The target is a bacterial transcriptional activator domain-containing protein from Streptomyces.

Target sequence: MRALDLAAASLAKADPDLPRSSWIAFYGPAELFALTAIVRDRLGDAADAEAASFQALAVLPETFRRNRALTTARLSLAQLHQGDVELATVTTAKVFDEMRGAPLPGRMRLLLGEFHRDLITLAPGSAIAMDWADRYRTEWSRP

Starting minibinder sequence: LERIRREHRRRGGTDELFDRVLPALIEAYLEDWEDKDADSGDEPPSVEEIEQNPFFQEVLAALLNN

Structure prediction before any mutation:
Amino acid sequence: MRALDLAAASLAKADPDLPRSSWIAFYGPAELFALTAIVRDRLGDAADAEAASFQALAVLPETFRRNRALTTARLSLAQLHQGDVELATVTTAKVFDEMRGAPLPGRMRLLLGEFHRDLITLAPGSAIAMDWADRYRTEWSRP
Amino acid sequence: LERIRREHRRRGGTDELFDRVLPALIEAYLEDWEDKDADSGDEPPSVEEIEQNPFFQEVLAALLNN
Repeated sequence: MRALDLAAASLAKADPDLPRSSWIAFYGPAELFALTAIVRDRLGDAADAEAASFQALAVLPETFRRNRALTTARLSLAQLHQGDVELATVTTAKVFDEMRGAPLPGRMRLLLGEFHRDLITLAPGSAIAMDWADRYRTEWSRP
Repeated sequence: LERIRREHRRRGGTDELFDRVLPALIEAYLEDWEDKDADSGDEPPSVEEIEQNPFFQEVLAALLNN
């Protein structure tokens, strides 16, 4: 049992000092893991950010495609920040596949823009970066 | 919030780490809120409202506990 799951259940059922229902949400663990991934990556701990992103994906229902796509984009950014350029570009390709036919949310635009900037910084002029940029430009210009 | 800072210090944590994690988490929370509720017309929560949210405090404590 994960510490978050145990804490949420304990606070909801046993904590006499906190409102019980305010801690319970079916999507709380996924959001906890997603926020952890964002913060860990910003602090330079990309490996822990990647792990948190996988934990978020493990608890997100398959039907939550927008949230899964956002989490997958965060996963790719964590992989990129670890220097795993090839893996990171494969991971972002899954984002484009999941978002096929849908408009890009504003936060997704920001994440993919960050990925693009960091990709060209880490692998300037590489075929991988150029191919990714072509795919990104194609997806970005969709209505 | 000061309770979480005090516990962080007791575990050997620095104020520098706390002061880096707290704003990063606030920003991440606001980004998450904006993506989900920006089209609803509702205003975003204030920093004070965010800091007092029990879920936010749990995430903060968990982040500092590593």

All structures and binding effects described here are predicted by computation, and none has been measured.

What does Asp32Gln do in the binder's second helix, where Asp32 lies close to the like charge of target Glu31? It is predicted to leave binding about the same, so the starting design remains the current lead. Gln32 rests against target Phe26 and Leu35 and hydrogen-bonds to Arg107, but binder Phe55 loses contact with target Glu31 and Leu32. The gains and losses may cancel.

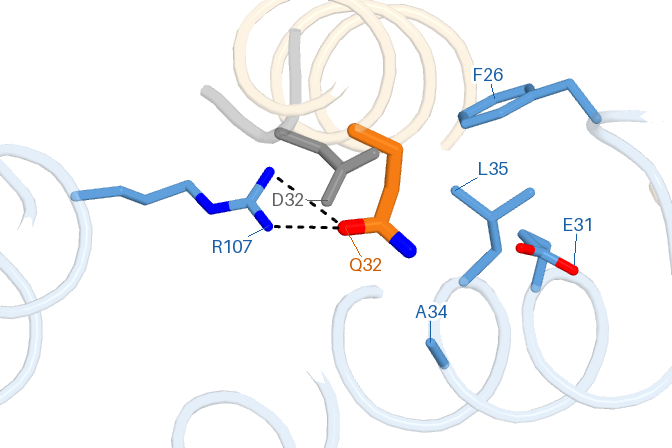
Asp32Gln, with the old side chain in gray, the new one in orange, and target residues including Phe26, Glu31, Leu35 and Arg107 in blue. Here and below, any dashes link polar atoms that lie close in one sampled model; the text follows the consensus of the predictions, so the two can differ.

How does Leu63Val fare in the binder's fourth helix, where Leu63 nestles against target Thr36, Val39 and Arg40? The substitution is predicted to weaken binding. This candidate cannot be placed reliably on the target, so its contacts are unknown, though valine may be too short to fill leucine's place.

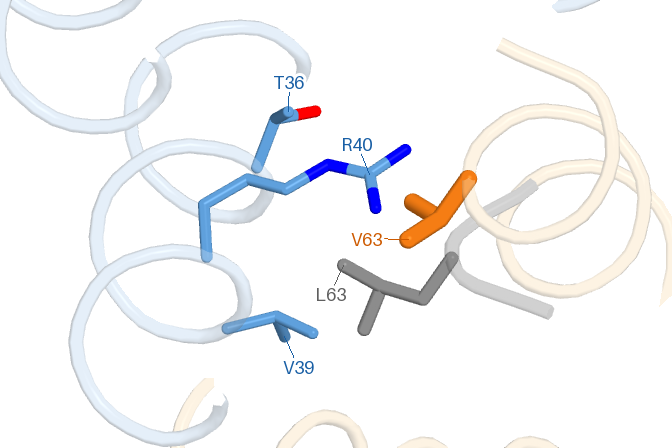
Leu63Val beside target Thr36, Val39 and Arg40.

What about Asn66Gln, at the binder's tail, where Asn66 lies against target Arg40? Predicted binding hardly changes. Gln66 only grazes Arg40, which suggests that this contact contributes little.

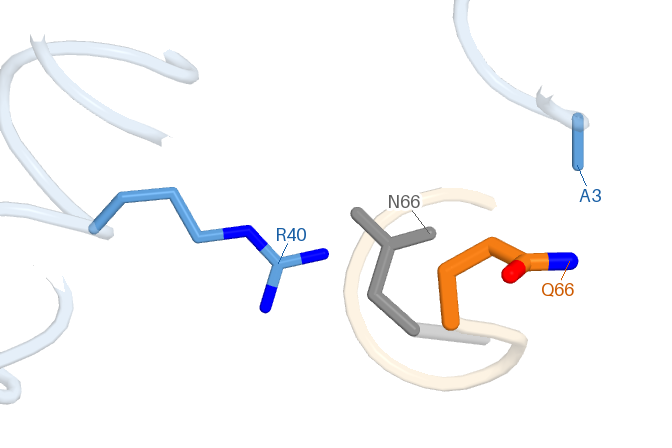
Asn66Gln with target Ala3 and Arg40.

What happens when Leu17Tyr and Ala24Leu are combined in the second helix, where Leu17 has no consistent partner and Ala24 touches target Val39? The pair is predicted to strengthen binding, and this candidate becomes the current lead. Binder Tyr17 and Val21 now meet target Leu43, while Leu24 spans target Val39, Arg42 and Leu43. Covering more of this largely nonpolar patch probably outweighs the loss of a salt bridge from binder Glu31 to target Arg74, though neither substitution can be credited alone.

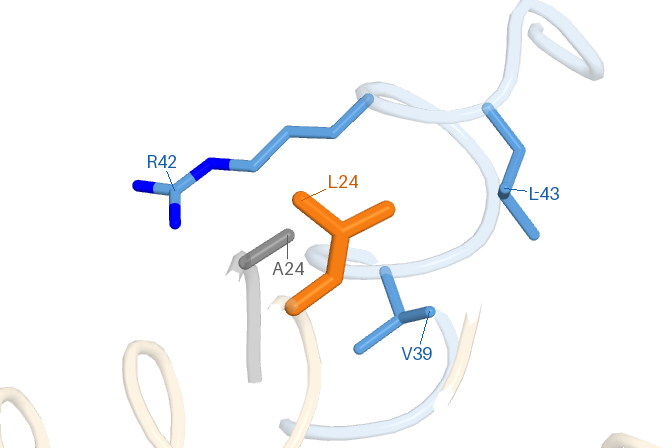
Ala24Leu with target Val39, Arg42 and Leu43.

How does Leu25Ile compare, given that binder Leu25 also leans on target Val39? Here the swap of one isomer for another is predicted to weaken binding. Ile25 still reaches Val39, but the binder shifts, bringing its Trp33 against target Trp23. The contacts offer no clear explanation, although isoleucine's branching near the backbone may suit this helix less well.

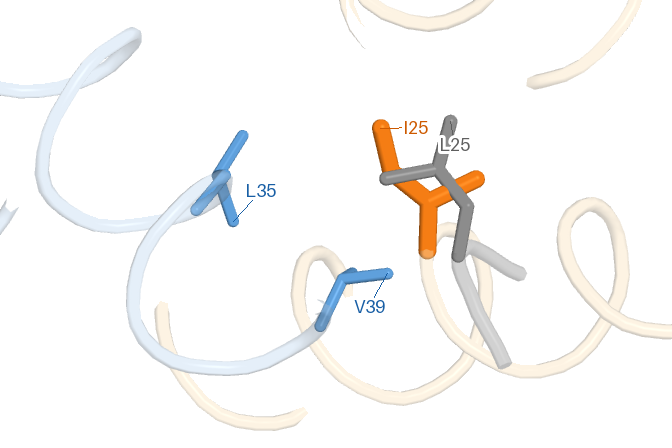
Leu25Ile near target Leu35 and Val39.

What follows from Phe55Met with Leu63Tyr in the fourth helix, where Phe55 covers target Tyr27, Glu31, Leu32 and Leu35, and Leu63 meets target Thr36, Val39 and Arg40? Together they are predicted to weaken binding greatly, and no dependable bound arrangement emerges. Reshaping two well-packed side chains may unseat the helix, but their effects cannot be separated.

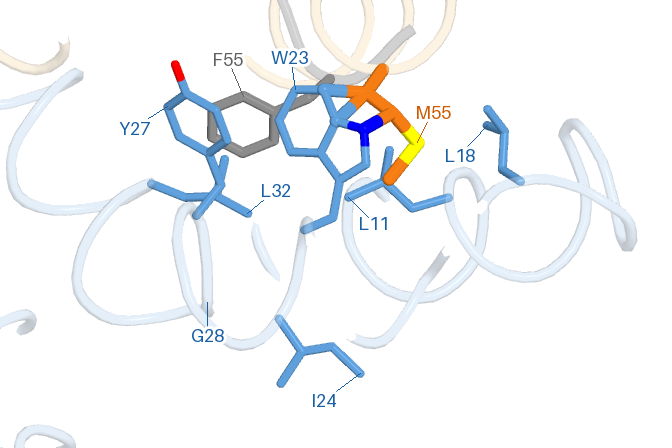
Phe55Met with target residues including Trp23, Tyr27, Gly28 and Leu32.

What if the same Phe55 is changed by Phe55Asp, along with Ala28Phe at a second-helix position that touches target Ile38? This candidate, too, is predicted to weaken binding sharply, and its position on the target is uncertain. Aspartate would bring a charge near target Leu32, Leu35 and the acidic Glu31, while phenylalanine may not fit where alanine sits. Either or both could be responsible.

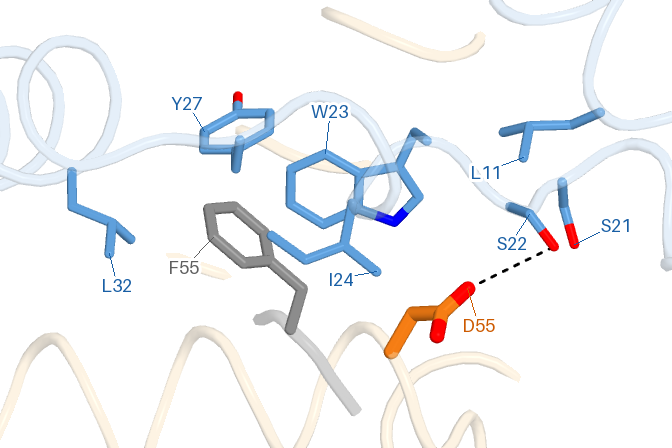
Phe55Asp with target residues including Trp23, Ile24, Tyr27 and Leu32.

How does the patch formed by target Val39, Arg42 and Leu43, now covered by binder Leu24, respond to Leu24Trp? The substitution is predicted to weaken binding severely. There is no trustworthy model of the complex to inspect, but the rigid double ring may be too bulky to settle as leucine does.

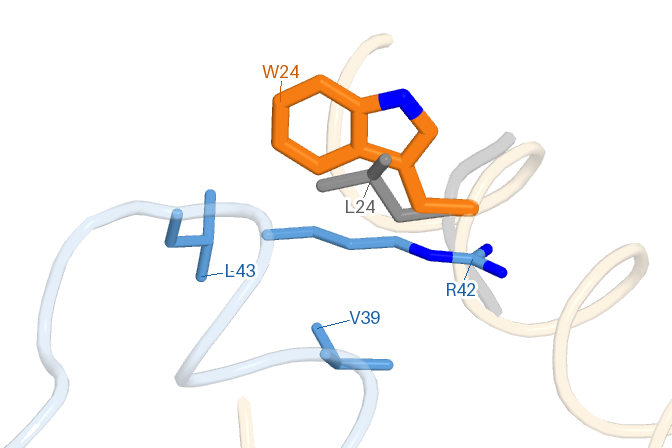
Leu24Trp with target Val39, Arg42 and Leu43.

What is the effect of Glu27Pro in the second helix, where Glu27 forms a salt bridge with target Arg42? Binding is predicted to stay about level, and the current lead is kept. Pro27 has no lasting contact, the binder moves, and its Val21 leaves target Leu43. The salt bridge appears dispensable, though the contacts do not explain why proline, which usually disrupts helices, is tolerated.

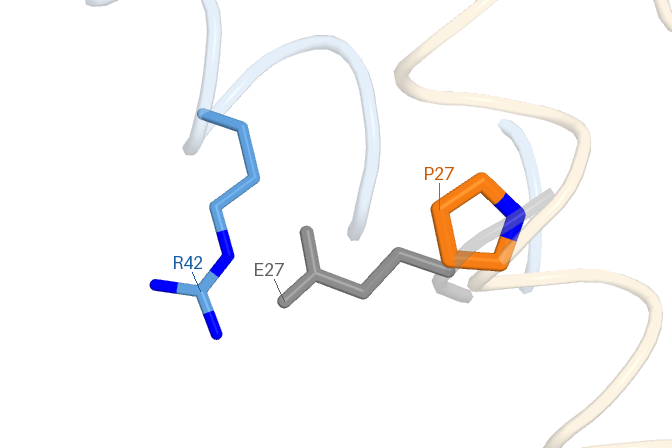
Glu27Pro beside target Arg42.

What comes of Asp32Gly with Leu63Phe, when Asp32 only brushes target Glu31, Leu35 and Arg107, and Leu63 sits on target Thr36, Val39 and Arg40? The combination is predicted to weaken binding. Phe63 keeps leucine's partners and adds target Leu43, while Gly32 skims target Phe26 and Arg107. However, the binder shifts, and its Phe55 lifts away from target Glu31, Leu32 and Leu35. The larger ring may displace the fourth helix, or glycine may loosen the second.

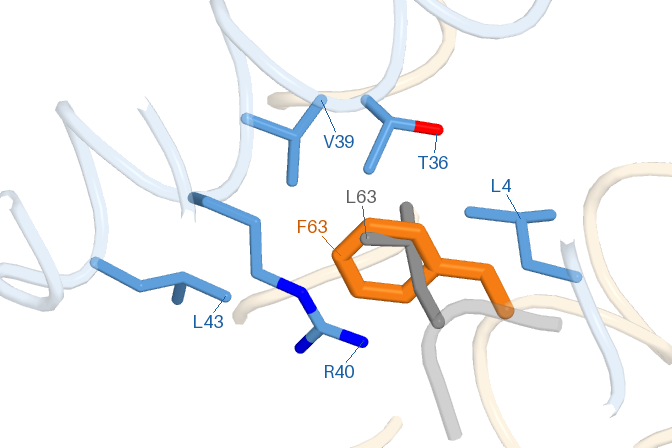
Leu63Phe with target residues including Thr36, Val39, Arg40 and Leu43.

How do Leu25Phe and Lys36Arg fare together in the second helix, where Leu25 touches target Val39 and Lys36 pairs with the charge of target Glu31? They are predicted to weaken binding, and the candidate finds no well-defined placement. Since arginine preserves the positive charge, the bulk of Phe25 is a plausible cause, but this pair does not isolate it.

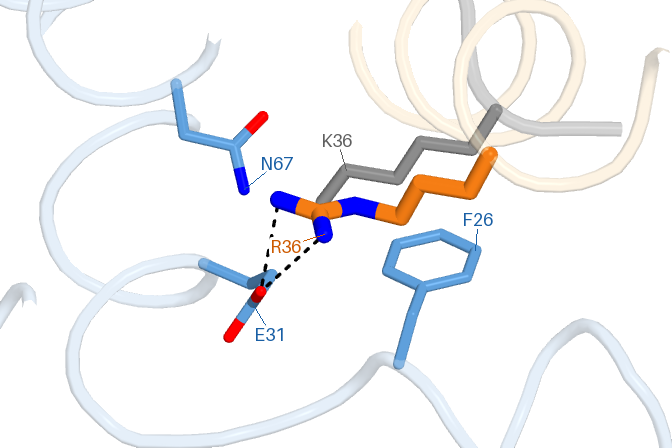
Lys36Arg with target Phe26, Glu31 and Asn67.

What does Leu63Ser do, putting a small polar side chain where leucine meets target Thr36, Val39 and Arg40? This substitution is predicted to weaken binding. Ser63 makes a backbone hydrogen bond to Arg40 but loses leucine's packing, and binder Val21 parts from target Leu43. Taken with the valine result, this suggests that the site needs a nonpolar side chain with enough reach.

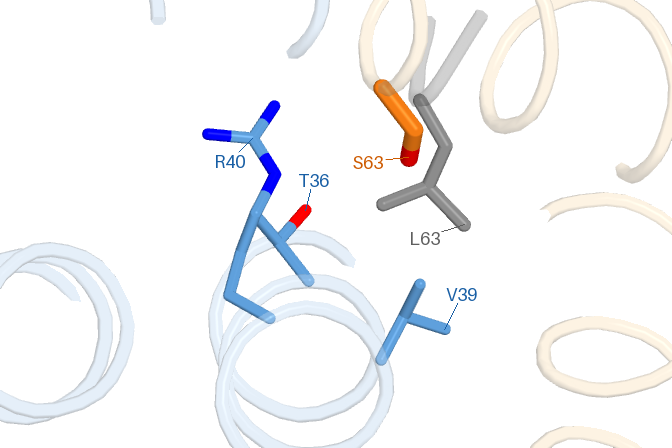
Leu63Ser beside target Thr36, Val39 and Arg40.

And Lys36His, at the binder's salt bridge to target Glu31? No appreciable change in binding is predicted, so lysine stays. His36 hydrogen-bonds to the same glutamate, and one polar interaction may stand in for the other.

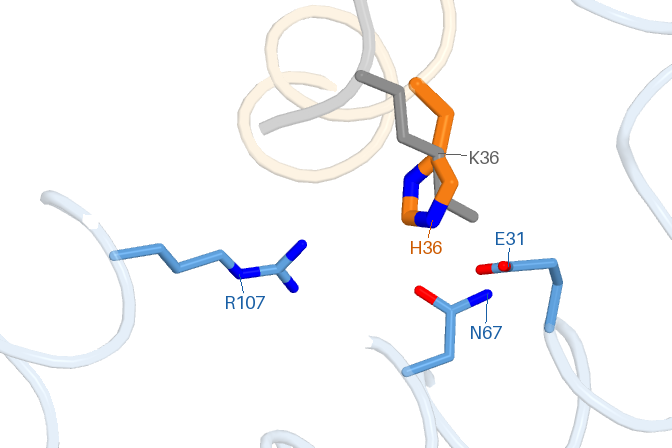
Lys36His with target Glu31, Asn67 and Arg107.

What happens with Ala62Tyr in the fourth helix, where Ala62 makes only glancing contact with target Arg40? The substitution is predicted to strengthen binding and joins the current lead. Tyr62 lies across target Leu32 and Thr36. As the binder resettles, its Glu31 loses a salt bridge to target Arg107 and its Phe55 leaves target Leu35, but the ring probably more than compensates by covering surface that alanine cannot reach.

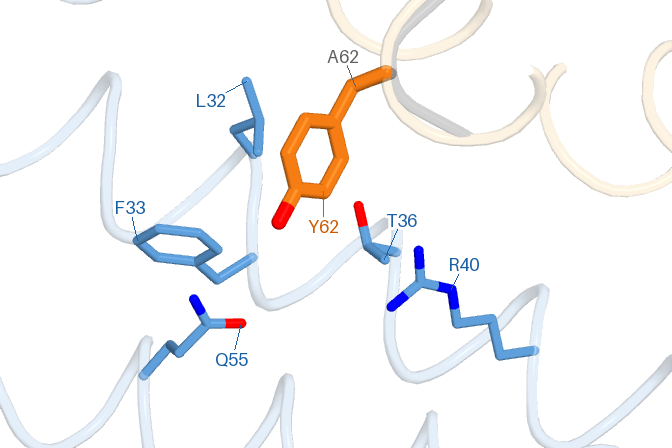
Ala62Tyr, with the old binder laid onto the new pose, near target Leu32, Phe33, Thr36 and Arg40.

What do Ser40Tyr in a binder loop and Pro54Tyr in the fourth helix do, given that neither original residue regularly touches the target? Predicted binding is much the same, and neither is carried forward. Although the binder shifts, neither tyrosine finds a steady partner, which probably explains the lack of effect.

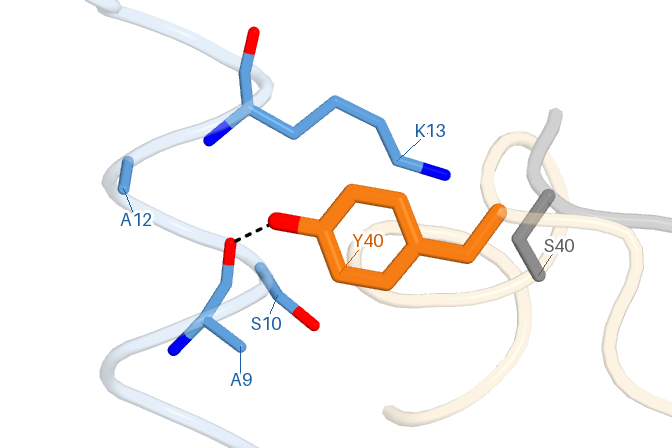
Ser40Tyr, with the old binder laid onto the new pose, shown with target Ala9, Ser10, Ala12 and Lys13.

How does Asp32Val fare, now that binder Asp32 forms a salt bridge with target Arg107 while lying near the acidic target Glu31? Valine is predicted to strengthen binding, making this candidate the current lead. Val32 presses on target Leu35, binder Tyr29 gains target Tyr27 and Leu35, and binder Glu31 recovers its salt bridge to target Arg74. Glutamine also removed the charge, without predicted benefit in the starting design, so valine's compact nonpolar shape may matter, as may the intervening substitutions.

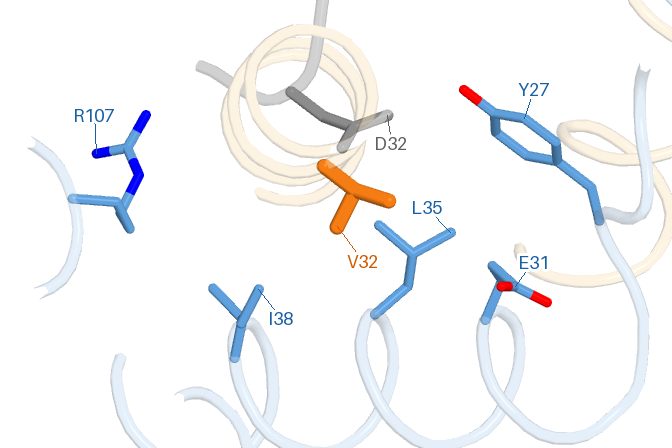
Asp32Val with target Tyr27, Glu31, Leu35, Ile38 and Arg107.

What does Leu24Trp do in this updated binder, where Leu24 still spans target Val39, Arg42 and Leu43? Again it is predicted to weaken binding, though less severely than before. Trp24 keeps Val39 and Arg42 but misses Leu43, which binder Val21 now touches, and binder Tyr62 loses target Thr36. The large ring seems to disturb packing beyond its own site.

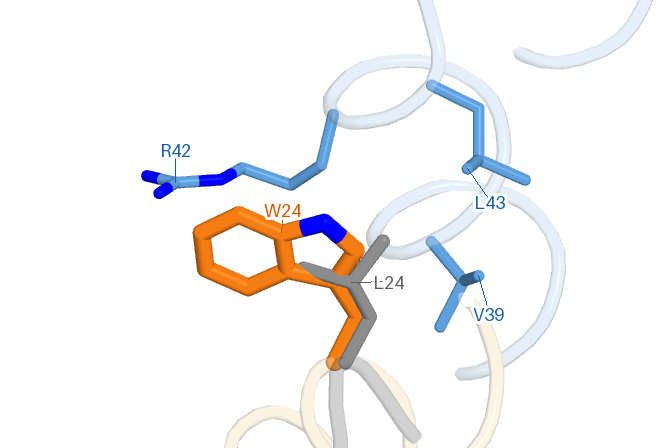
Leu24Trp in the updated binder, with target Val39, Arg42 and Leu43.

The best design overall carries Leu17Tyr, Ala24Leu, Asp32Val and Ala62Tyr. Its interface is modelled with confidence, and it is predicted to bind far better than the starting design.

Final sequence: LERIRREHRRRGGTDEYFDRVLPLLIEAYLEVWEDKDADSGDEPPSVEEIEQNPFFQEVLAYLLNN

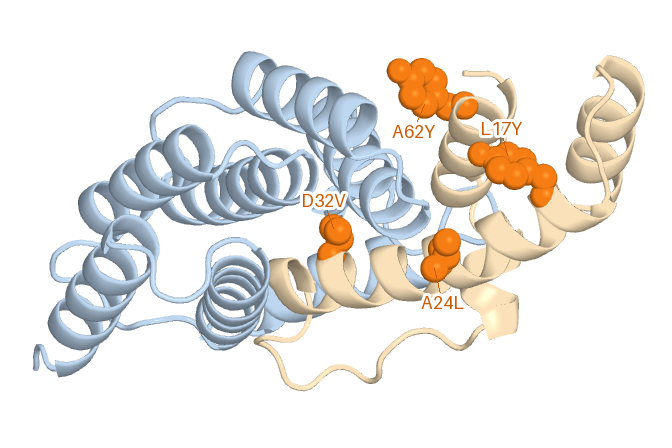
The whole final complex, with the target in pale blue, the binder in pale orange, and side chains that differ from the start as orange spheres.

The predictions favor a binder whose second and fourth helices cover the target's largely nonpolar helical face from Leu32 to Leu43. On the binder's second helix, they favor Tyr17 together with Leu24 near target Leu43, Leu25 against target Val39, and a compact nonpolar Val32 against target Leu35. On the fourth, they favor Tyr62 over target Leu32 and Thr36, and Leu63 across target Thr36, Val39 and Arg40. The binder's small Ala28 and aromatic Phe55 also look worth keeping, although they are only changed alongside other substitutions.

Around this core, acidic binder residues at positions 27, 31, 34 and 35 meet target arginines, and binder Lys36 meets target Glu31. The salt bridges at binder positions 27 and 36 appear replaceable, and extra aromatic rings that never engage the target bring no predicted gain. The predictions argue mainly against disturbing the binder's nonpolar fit, whether with tryptophan at 24, isoleucine at 25, or a shorter side chain at 63.